# Mutating a nanobody against a Nitrosopumilus fibronectin type III domain protein

The starting design is a nanobody (VHH) modelled against the strands and neighbouring loops of a fibronectin type III domain-containing protein from Nitrosopumilus. Every structure and binding effect described here is computed, and none is measured.

Target sequence: MLFTLVVILNFDDVHAQPLQEVNADVIEFDGTFATVKISWNDNGASYYKVGCVSCMPNLSDTTTENLMVLANVASFADGNALLYVIAYDDADEIISAKQVMVKLK

Starting nanobody: QVQLVESGGGMVQPGGSLRLSCAASGFTVKFDLMSWVRRAPGKGPEWVSTIMWFLGTINYADSVKGRFTISRDNAKNTLYLQMNSLKPEDTALYYCAAQLHRETTYHWGQGTQVTVSS

Structure prediction before any mutation:
Amino acid sequence: MLFTLVVILNFDDVHAQPLQEVNADVIEFDGTFATVKISWNDNGASYYKVGCVSCMPNLSDTTTENLMVLANVASFADGNALLYVIAYDDADEIISAKQVMVKLK
Amino acid sequence: QVQLVESGGGMVQPGGSLRLSCAASGFTVKFDLMSWVRRAPGKGPEWVSTIMWFLGTINYADSVKGRFTISRDNAKNTLYLQMNSLKPEDTALYYCAAQLHRETTYHWGQGTQVTVSS
Repeated sequence: MLFTLVVILNFDDVHAQPLQEVNADVIEFDGTFATVKISWNDNGASYYKVGCVSCMPNLSDTTTENLMVLANVASFADGNALLYVIAYDDADEIISAKQVMVKLK
Repeated sequence: QVQLVESGGGMVQPGGSLRLSCAASGFTVKFDLMSWVRRAPGKGPEWVSTIMWFLGTINYADSVKGRFTISRDNAKNTLYLQMNSLKPEDTALYYCAAQLHRETTYHWGQGTQVTVSS
């Protein structure tokens, strides 16, 4: 009678890794809107969605690259923009997501 | 067509508690993330909290950490915000917002008013 519970209980061996090194850099800012480059390490995802929580109306798009340049990024009242990256596998399931705060002003 | 409807706002004294709800209707598909955002009178919007819906990752603004708790009920497509130890500075119109799984559109509700005064 034998059990192999330790091996089966860990699913960290999936193909894709958590999002890491998610960075946002302000390229340009006109006092109201910014152009922001968001980048991250390749984690084996099939595609990504990048969006802006502080933007009204919504500002999001998808990419197969490990970066996106968003124009017209707006901040909350405290001058911070809140962005997010969501990683998806080839079955269109969410693998990982991160949000990042970037100061515009 | 997705609708987000906030409720649970009202008047409360400082130190009090309220629980906000945001009910989503119009479909049963996945949310990627949902957020609470607030707007105080005469001020711009302020982020409160975000939950990555299925991953369960939660983030709070520093001004509410330890006092507010975001949660969700996936079966009811409902987002919650438990607000404890309320301060006059928490007075605002509270909106929920959602990023849907297969859309690039971020949906907003109409908001629910929270007023904290003695």

Numbering runs sequentially along each chain and follows no antibody scheme. The binder's CDR3 backbone hydrogen-bonds to target K49 and S60, while its R102 forms a salt bridge with target D92. In CDR1, K30 pairs with target E93, and D32 reaches target K49 and Y88. CDR2 lies along the target from I94 to Q99. Framework residues V37, P45 and W47 gather around target F76.

Round 1. K30P/L33F/M52I/Y106W alters all three CDRs. Binder K30 pairs with target E93, L33 touches target Y84, M52 spans target A97 to Q99, and Y106 meets target V53 and N58. The variant comes out behind the start in the prediction. It has no reliable placement, so contacts cannot show which mutation is responsible.

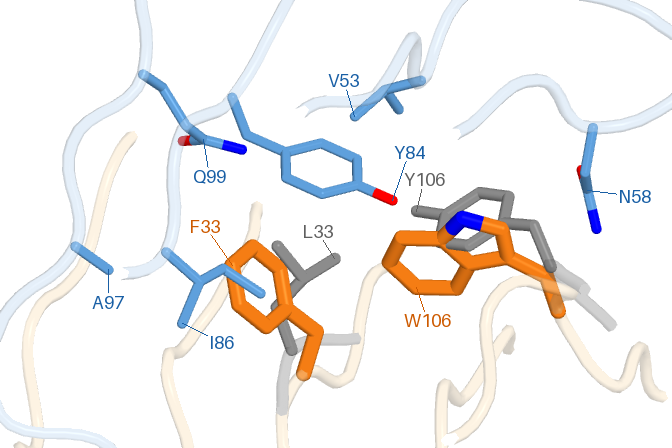
Y106W and L33F near target V53, N58 and Y84, with old side chains gray, new ones orange and target residues blue. These views use one predicted model apiece and draw its polar contacts as dashes; the discussion ignores those that don't recur across predictions.

Round 2. M52E/R102N replaces the methionine lying along target A97, K98 and Q99 and the arginine paired with target D92. The pair is predicted to impair binding. The pose is uncertain, but removing a positive charge and putting a carboxylate at a packing site are both plausible costs.

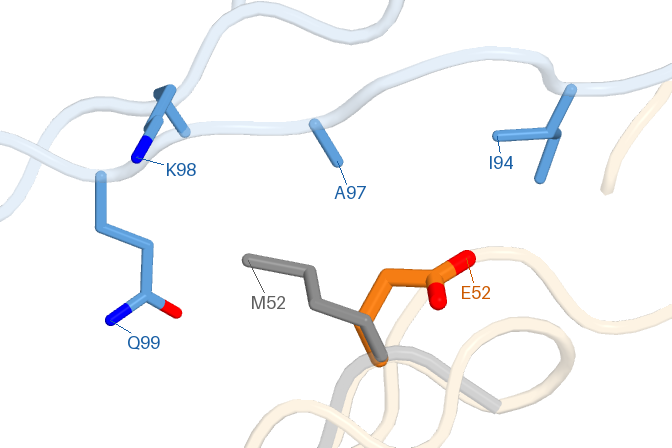
M52E beside target A97, K98 and Q99.

Round 3. Q99K/H101Y/R102K/E103K rewrites CDR3, where the old residues bond to target Y84, the D92 backbone, the D92 side chain and K49, respectively. By the model, this variant is far less likely to bind. No dependable pose emerges. New lysines near target K49 may be repelled, though no mutation is isolated.

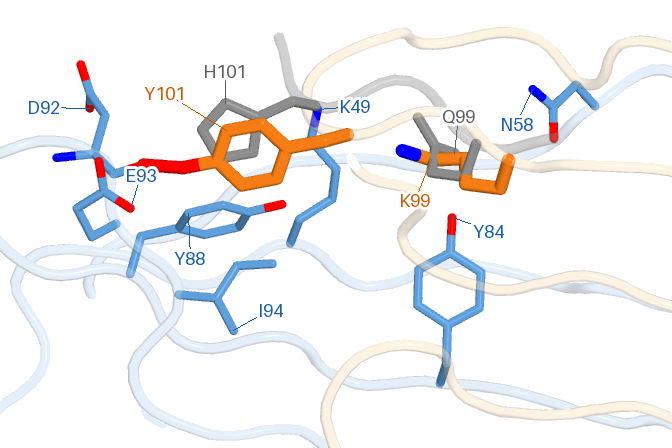
H101Y and Q99K with target K49, Y84, Y88 and D92.

Round 4. In T50D/L55V/R102D/Y106T, the outgoing T50 hydrogen-bonds to target Q99, L55 rests against target I94, S96 and A97, R102 pairs with target D92, and Y106 covers target V53 and N58. The modelled interaction gets weaker. Binder D50 keeps the hydrogen bond, but V55 and T106 only graze the surface and D102 holds no lasting contact. Reduced packing and the lost salt bridge are likely contributors.

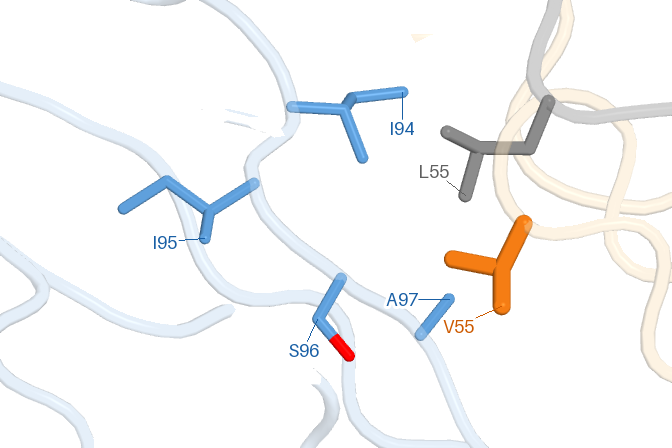
L55V alongside target I94 to A97.

Round 5. S35F/T104N changes a serine that just brushes target V53 and a threonine whose backbone bonds to target S60. The variant comes out ahead in the prediction and becomes the running best. Binder F35 now sits against target V53, and the N104 backbone bonds to target N58 as well as S60. The ring plausibly fills space beside a hydrophobic residue, although either mutation could supply the gain.

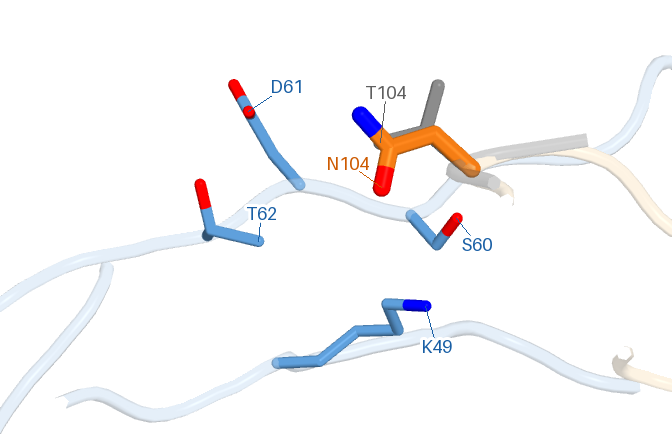
T104N near target K49, S60 and D61.

Round 6. K30P/F35S replaces the lysine paired with target E93 and returns the phenylalanine on target V53 to serine. Predicted binding gets much weaker. Binder P30 makes no stable contact, S35 scarcely reaches the valine, and P45 slips off target F76. This fits a useful role for F35, but the proline could contribute too.

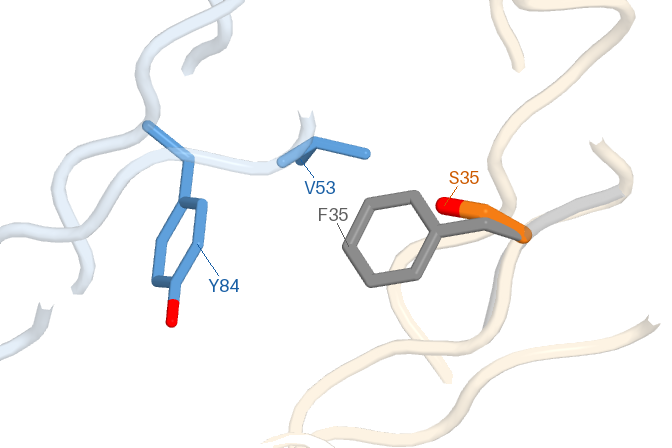
F35S facing target V53 and Y84.

Round 7. D32A/L33F alters neighbours in CDR1. Binder D32 hydrogen-bonds to target Y88 and touches I86 and I94, while binder L33 lies on target Y84 and I86. The result falls far behind the running best in the prediction. F33 keeps the leucine's partners, but A32 disengages, the pose shifts and binder K30 loses its salt bridge. The aspartate may help hold the loop in position.

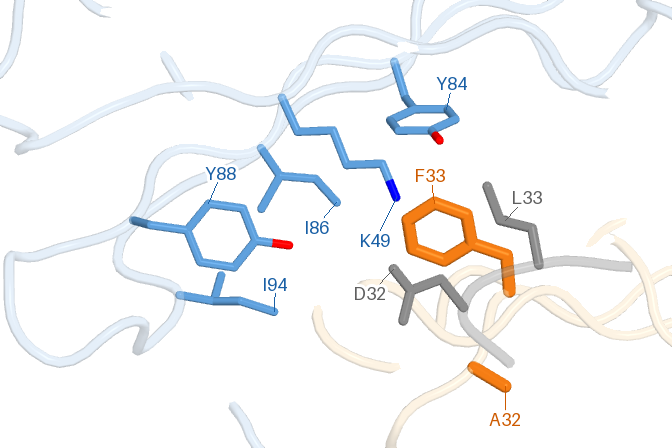
L33F and D32A near target Y84, I86 and Y88.

Round 8. L33W/Y106H enlarges the leucine on target Y84 and I86 and replaces the tyrosine contacting target C52, V53, N58 and Y84. The modelled interaction is essentially unchanged, and the running best stays. Binder W33 extends to target A97, K98 and Q99, while H106 bonds to target N58 and Y84 but leaves C52 and V53. Position 33 apparently has room for bulk, and gains and losses may cancel.

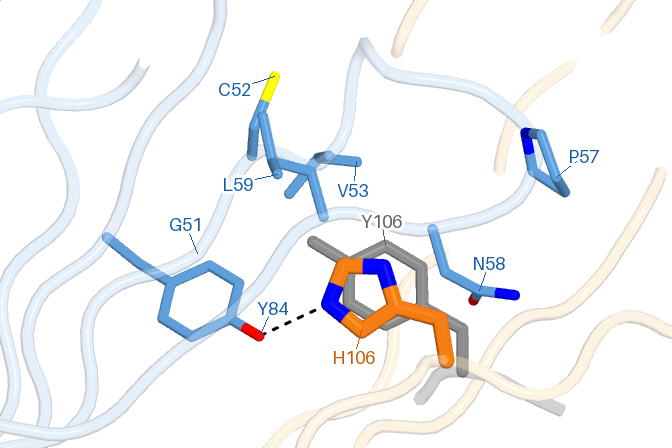
Y106H among target C52, V53, N58 and Y84.

Round 9. D32M/F54W swaps the aspartate bonded to target Y88 and a phenylalanine with no regular partner. These mutations are predicted to impair binding severely. Binder W54 finds target I94, but M32 loses its hold, the nanobody shifts and its K30 separates from target E93. The resemblance to round 7 points to the loss of D32.

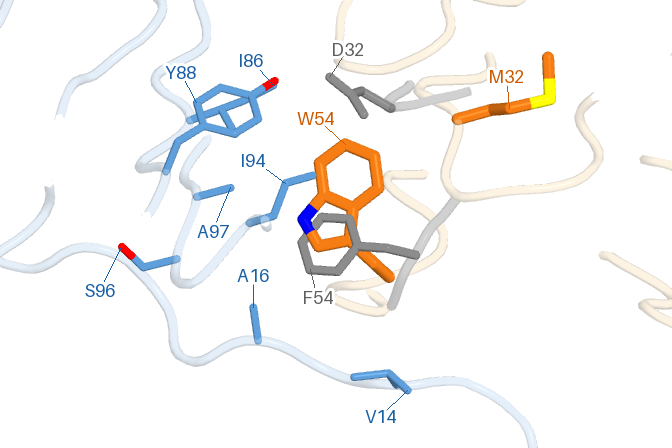
F54W and D32M near target I86, Y88 and I94.

Round 10. D32F/E103W puts aromatic rings in place of the aspartate at target Y88 and the glutamate whose backbone bonds to target K49. Binding becomes far less likely, by the model. The variant cannot be placed with confidence. Exchanging acids for bulky rings near a lysine is a possible cause.

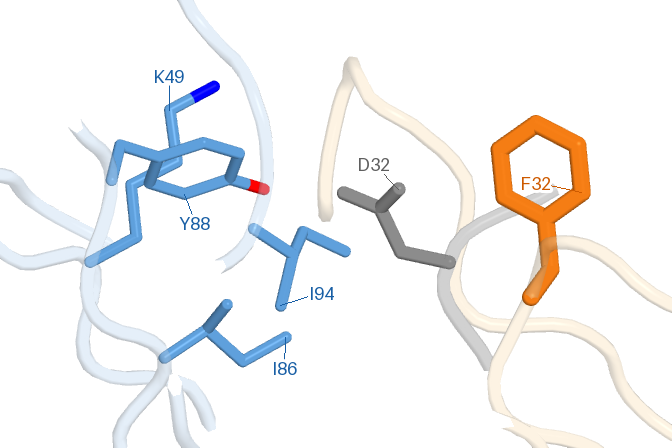
D32F with target K49, I86, Y88 and I94.

Round 11. K30P/F54G removes the lysine paired with target E93 and the unengaged CDR2 phenylalanine. The prediction is about level with the running best, which is retained. Neither new residue holds on to the target, and binder Q99 gains a hydrogen bond to target K49. The K30 salt bridge looks dispensable, making F35S the likelier cause of the drop in round 6.

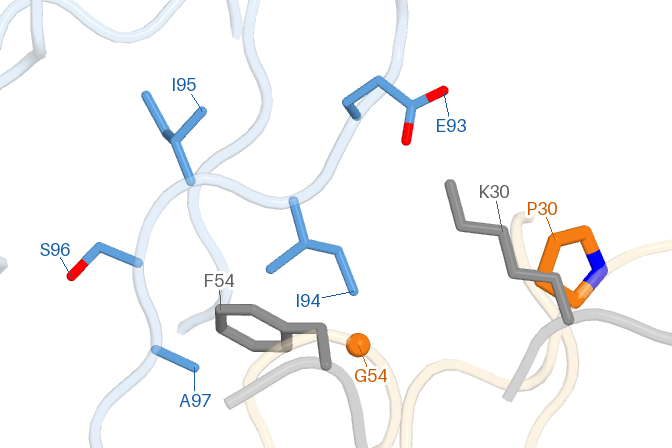
K30P and F54G along target E93 to A97.

Round 12. F54I/Q99R/H101K/N104H changes the free phenylalanine and part of CDR3, where Q99 bonds to target Y84, H101 meets target Y88 and D92, and the N104 backbone bonds to target N58 and S60. The modelled interaction gets far weaker, with no trustworthy pose to inspect. As in round 3, a positive charge at binder position 99 may conflict with target K49.

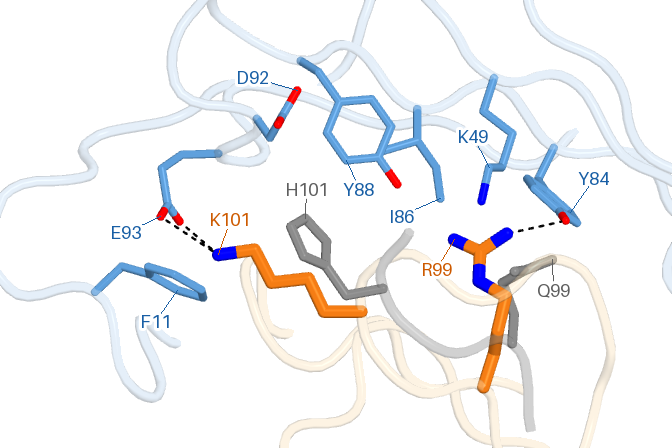
Q99R and H101K near target K49, Y84, Y88 and D92.

Round 13. M52I/N104L replaces the methionine on target A97 and the asparagine whose backbone bonds to target N58 and S60. The pair is predicted to improve binding and is carried forward. Binder I52 keeps the alanine contact. L104 retains the backbone bond to target S60 and now lies against target K49, S60 and D61, although some packing is lost elsewhere. Leucine may suit the aliphatic stem of the lysine, but its effect is not separated from that of I52.

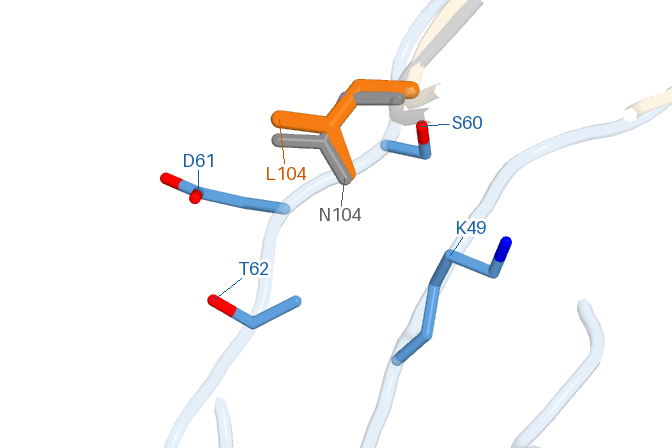
N104L beside target K49, S60 and D61.

Round 14. Q99D/Y106L changes a glutamine that hydrogen-bonds to target K49, S60 and Y84, and a tyrosine resting on target N58 and Y84. By the model, the variant is more likely to bind, and it becomes the running best. Binder D99 forms a salt bridge with target K49 and keeps the Y84 bond. L106 touches target V53 and bonds through its backbone to target N58. Charge pairing is an attractive explanation, consistent with rounds 3 and 12, though the leucine may also help.

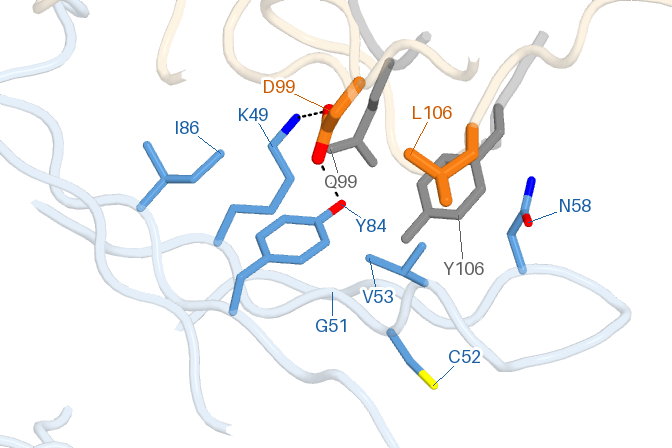
Y106L and Q99D with target K49, V53, N58 and Y84.

Round 15. F54S/T105I alters the unengaged phenylalanine and a threonine that skims target N58 and S60. Predicted binding holds about steady, and neither mutation is kept. Binder S54 only brushes target I94, as I105 does target N58, so both seem too peripheral to matter here.

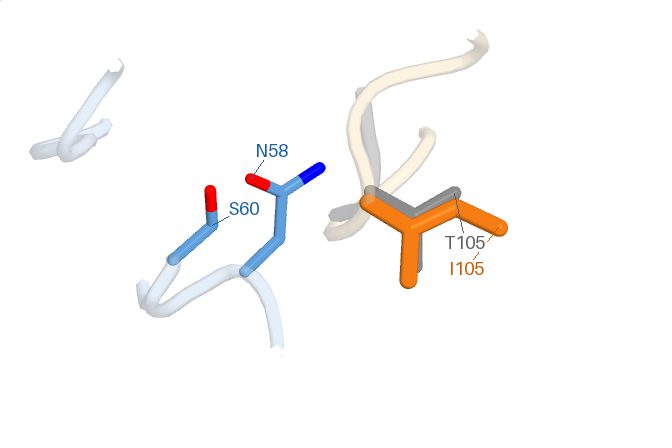
T105I near target N58 and S60.

Round 16. L33I/F35M/I52P/N59Q changes a run of packing residues: L33 on target Y84 and I86, F35 on target V53 and Y84, I52 on target A97, and N59 on target Q99. The variant comes out far behind in the prediction. The pose moves, with I33 leaving target I86, M35 leaving target Y84 and P52 leaving target A97, while Q59 keeps its partner. A poorer hydrophobic fit or distortion by proline could be responsible.

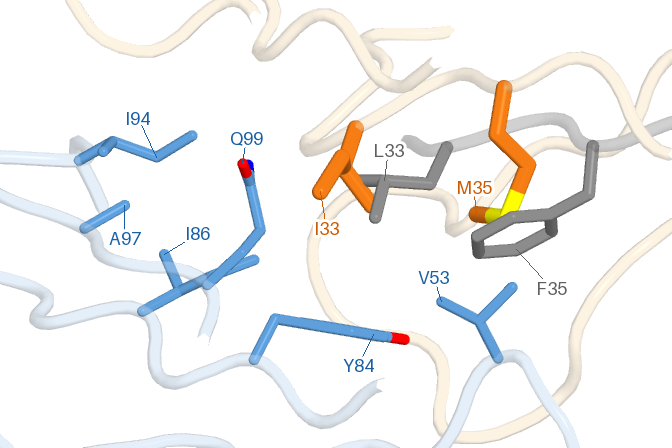
L33I and F35M facing target V53, Y84 and I86.

Round 17. L33P/F35S replaces the leucine and phenylalanine that together cover target V53, Y84 and I86. The modelled interaction weakens sharply. P33 retains only target I86 and S35 hardly reaches target V53, while binder D32 loses its bonds to target K49 and Y88. This hydrophobic pair probably also supports the polar contacts of CDR1.

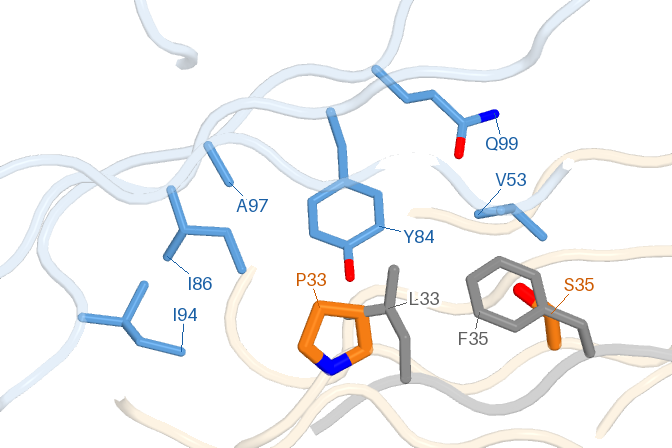
L33P and F35S opposite target V53, Y84 and I86.

Round 18. F31I/I58T/H101R/T105I changes two residues without stable contacts, the histidine at target Y88 and D92, and the threonine skimming target N58 and S60. The set is predicted to improve binding and gives a new running best. Binder R101 keeps the Y88 contact and the bond to the D92 backbone, and adds a salt bridge with target E93. I105 settles against target N58, I31 and T58 stay unengaged, and D32 loses its salt bridge to target K49. Arginine plausibly suits this acidic loop, but it is not tested alone.

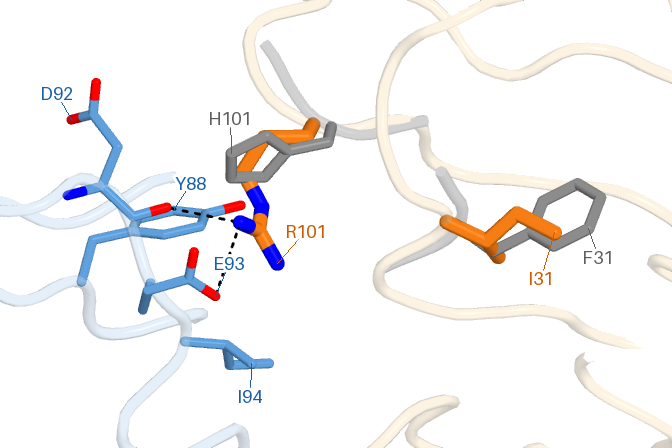
H101R and F31I with target Y88, D92 and E93.

Round 19. R101F/L106H replaces the arginine at target Y88, D92 and E93 and the leucine whose backbone bonds to target N58. The variant is less likely to bind, by the model. Binder F101 touches target Y88 and D92 but loses the arginine's polar bonds. H106 keeps the backbone bond and engages target Y84, which binder F35 no longer contacts. Since histidine at 106 is tolerated in round 8, losing the arginine seems the likelier cost.

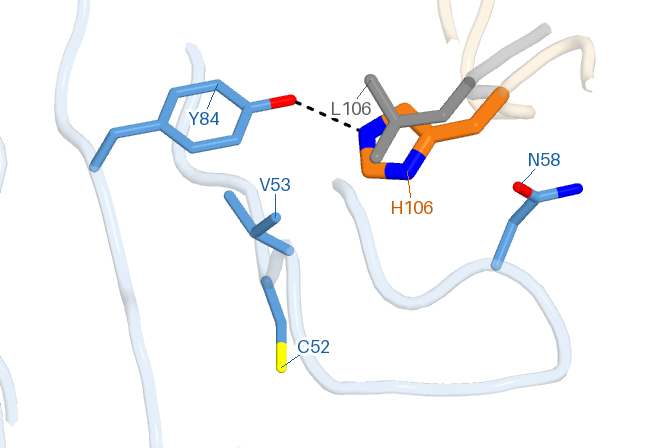
L106H near target V53, N58 and Y84.

The overall best is the design from round 18, which comes out far ahead of the start in the prediction and has a confidently modelled interface. It carries F31I/S35F/M52I/I58T/Q99D/H101R/T104L/T105I/Y106L.

Final nanobody: QVQLVESGGGMVQPGGSLRLSCAASGFTVKIDLMFWVRRAPGKGPEWVSTIIWFLGTTNYADSVKGRFTISRDNAKNTLYLQMNSLKPEDTALYYCAADLRRELILHWGQGTQVTVSS

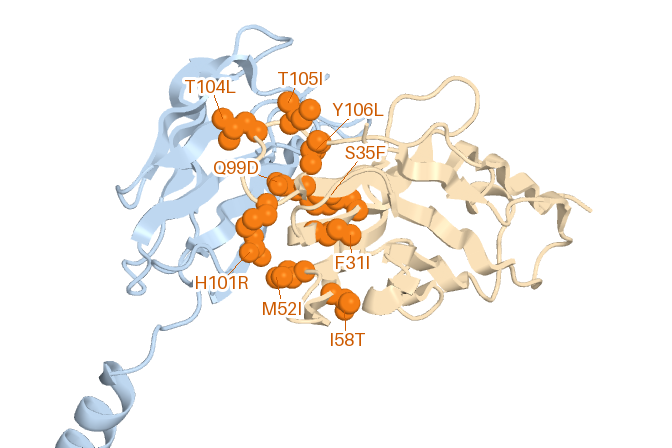
The final complex, with the target pale blue, the binder pale orange and side chains that differ from the start as orange spheres.

Because the mutations come in groups, preferences at single positions are inferences. The predictions favor hydrophobic cover for target V53, Y84 and I86, supplied by binder F35 and L33, with tryptophan also tolerated at 33. Around that patch they favor matched polar groups: binder D99 at target K49 and Y84, D32 at target Y88, and R101 and R102 at the target's acidic D92 and E93. Aliphatic side chains fit binder positions 52, 104 and 106. The CDR3 backbone bonds to target K49, N58 and S60 and the unmutated framework around target F76 complete the interface, while binder positions 30 and 54 appear more forgiving.

The predictions disfavor variants that replace binder D32 with a nonpolar residue, shrink F35, put a positive charge at 99, place proline at 33 or 52, or give up the arginines facing the acidic loop.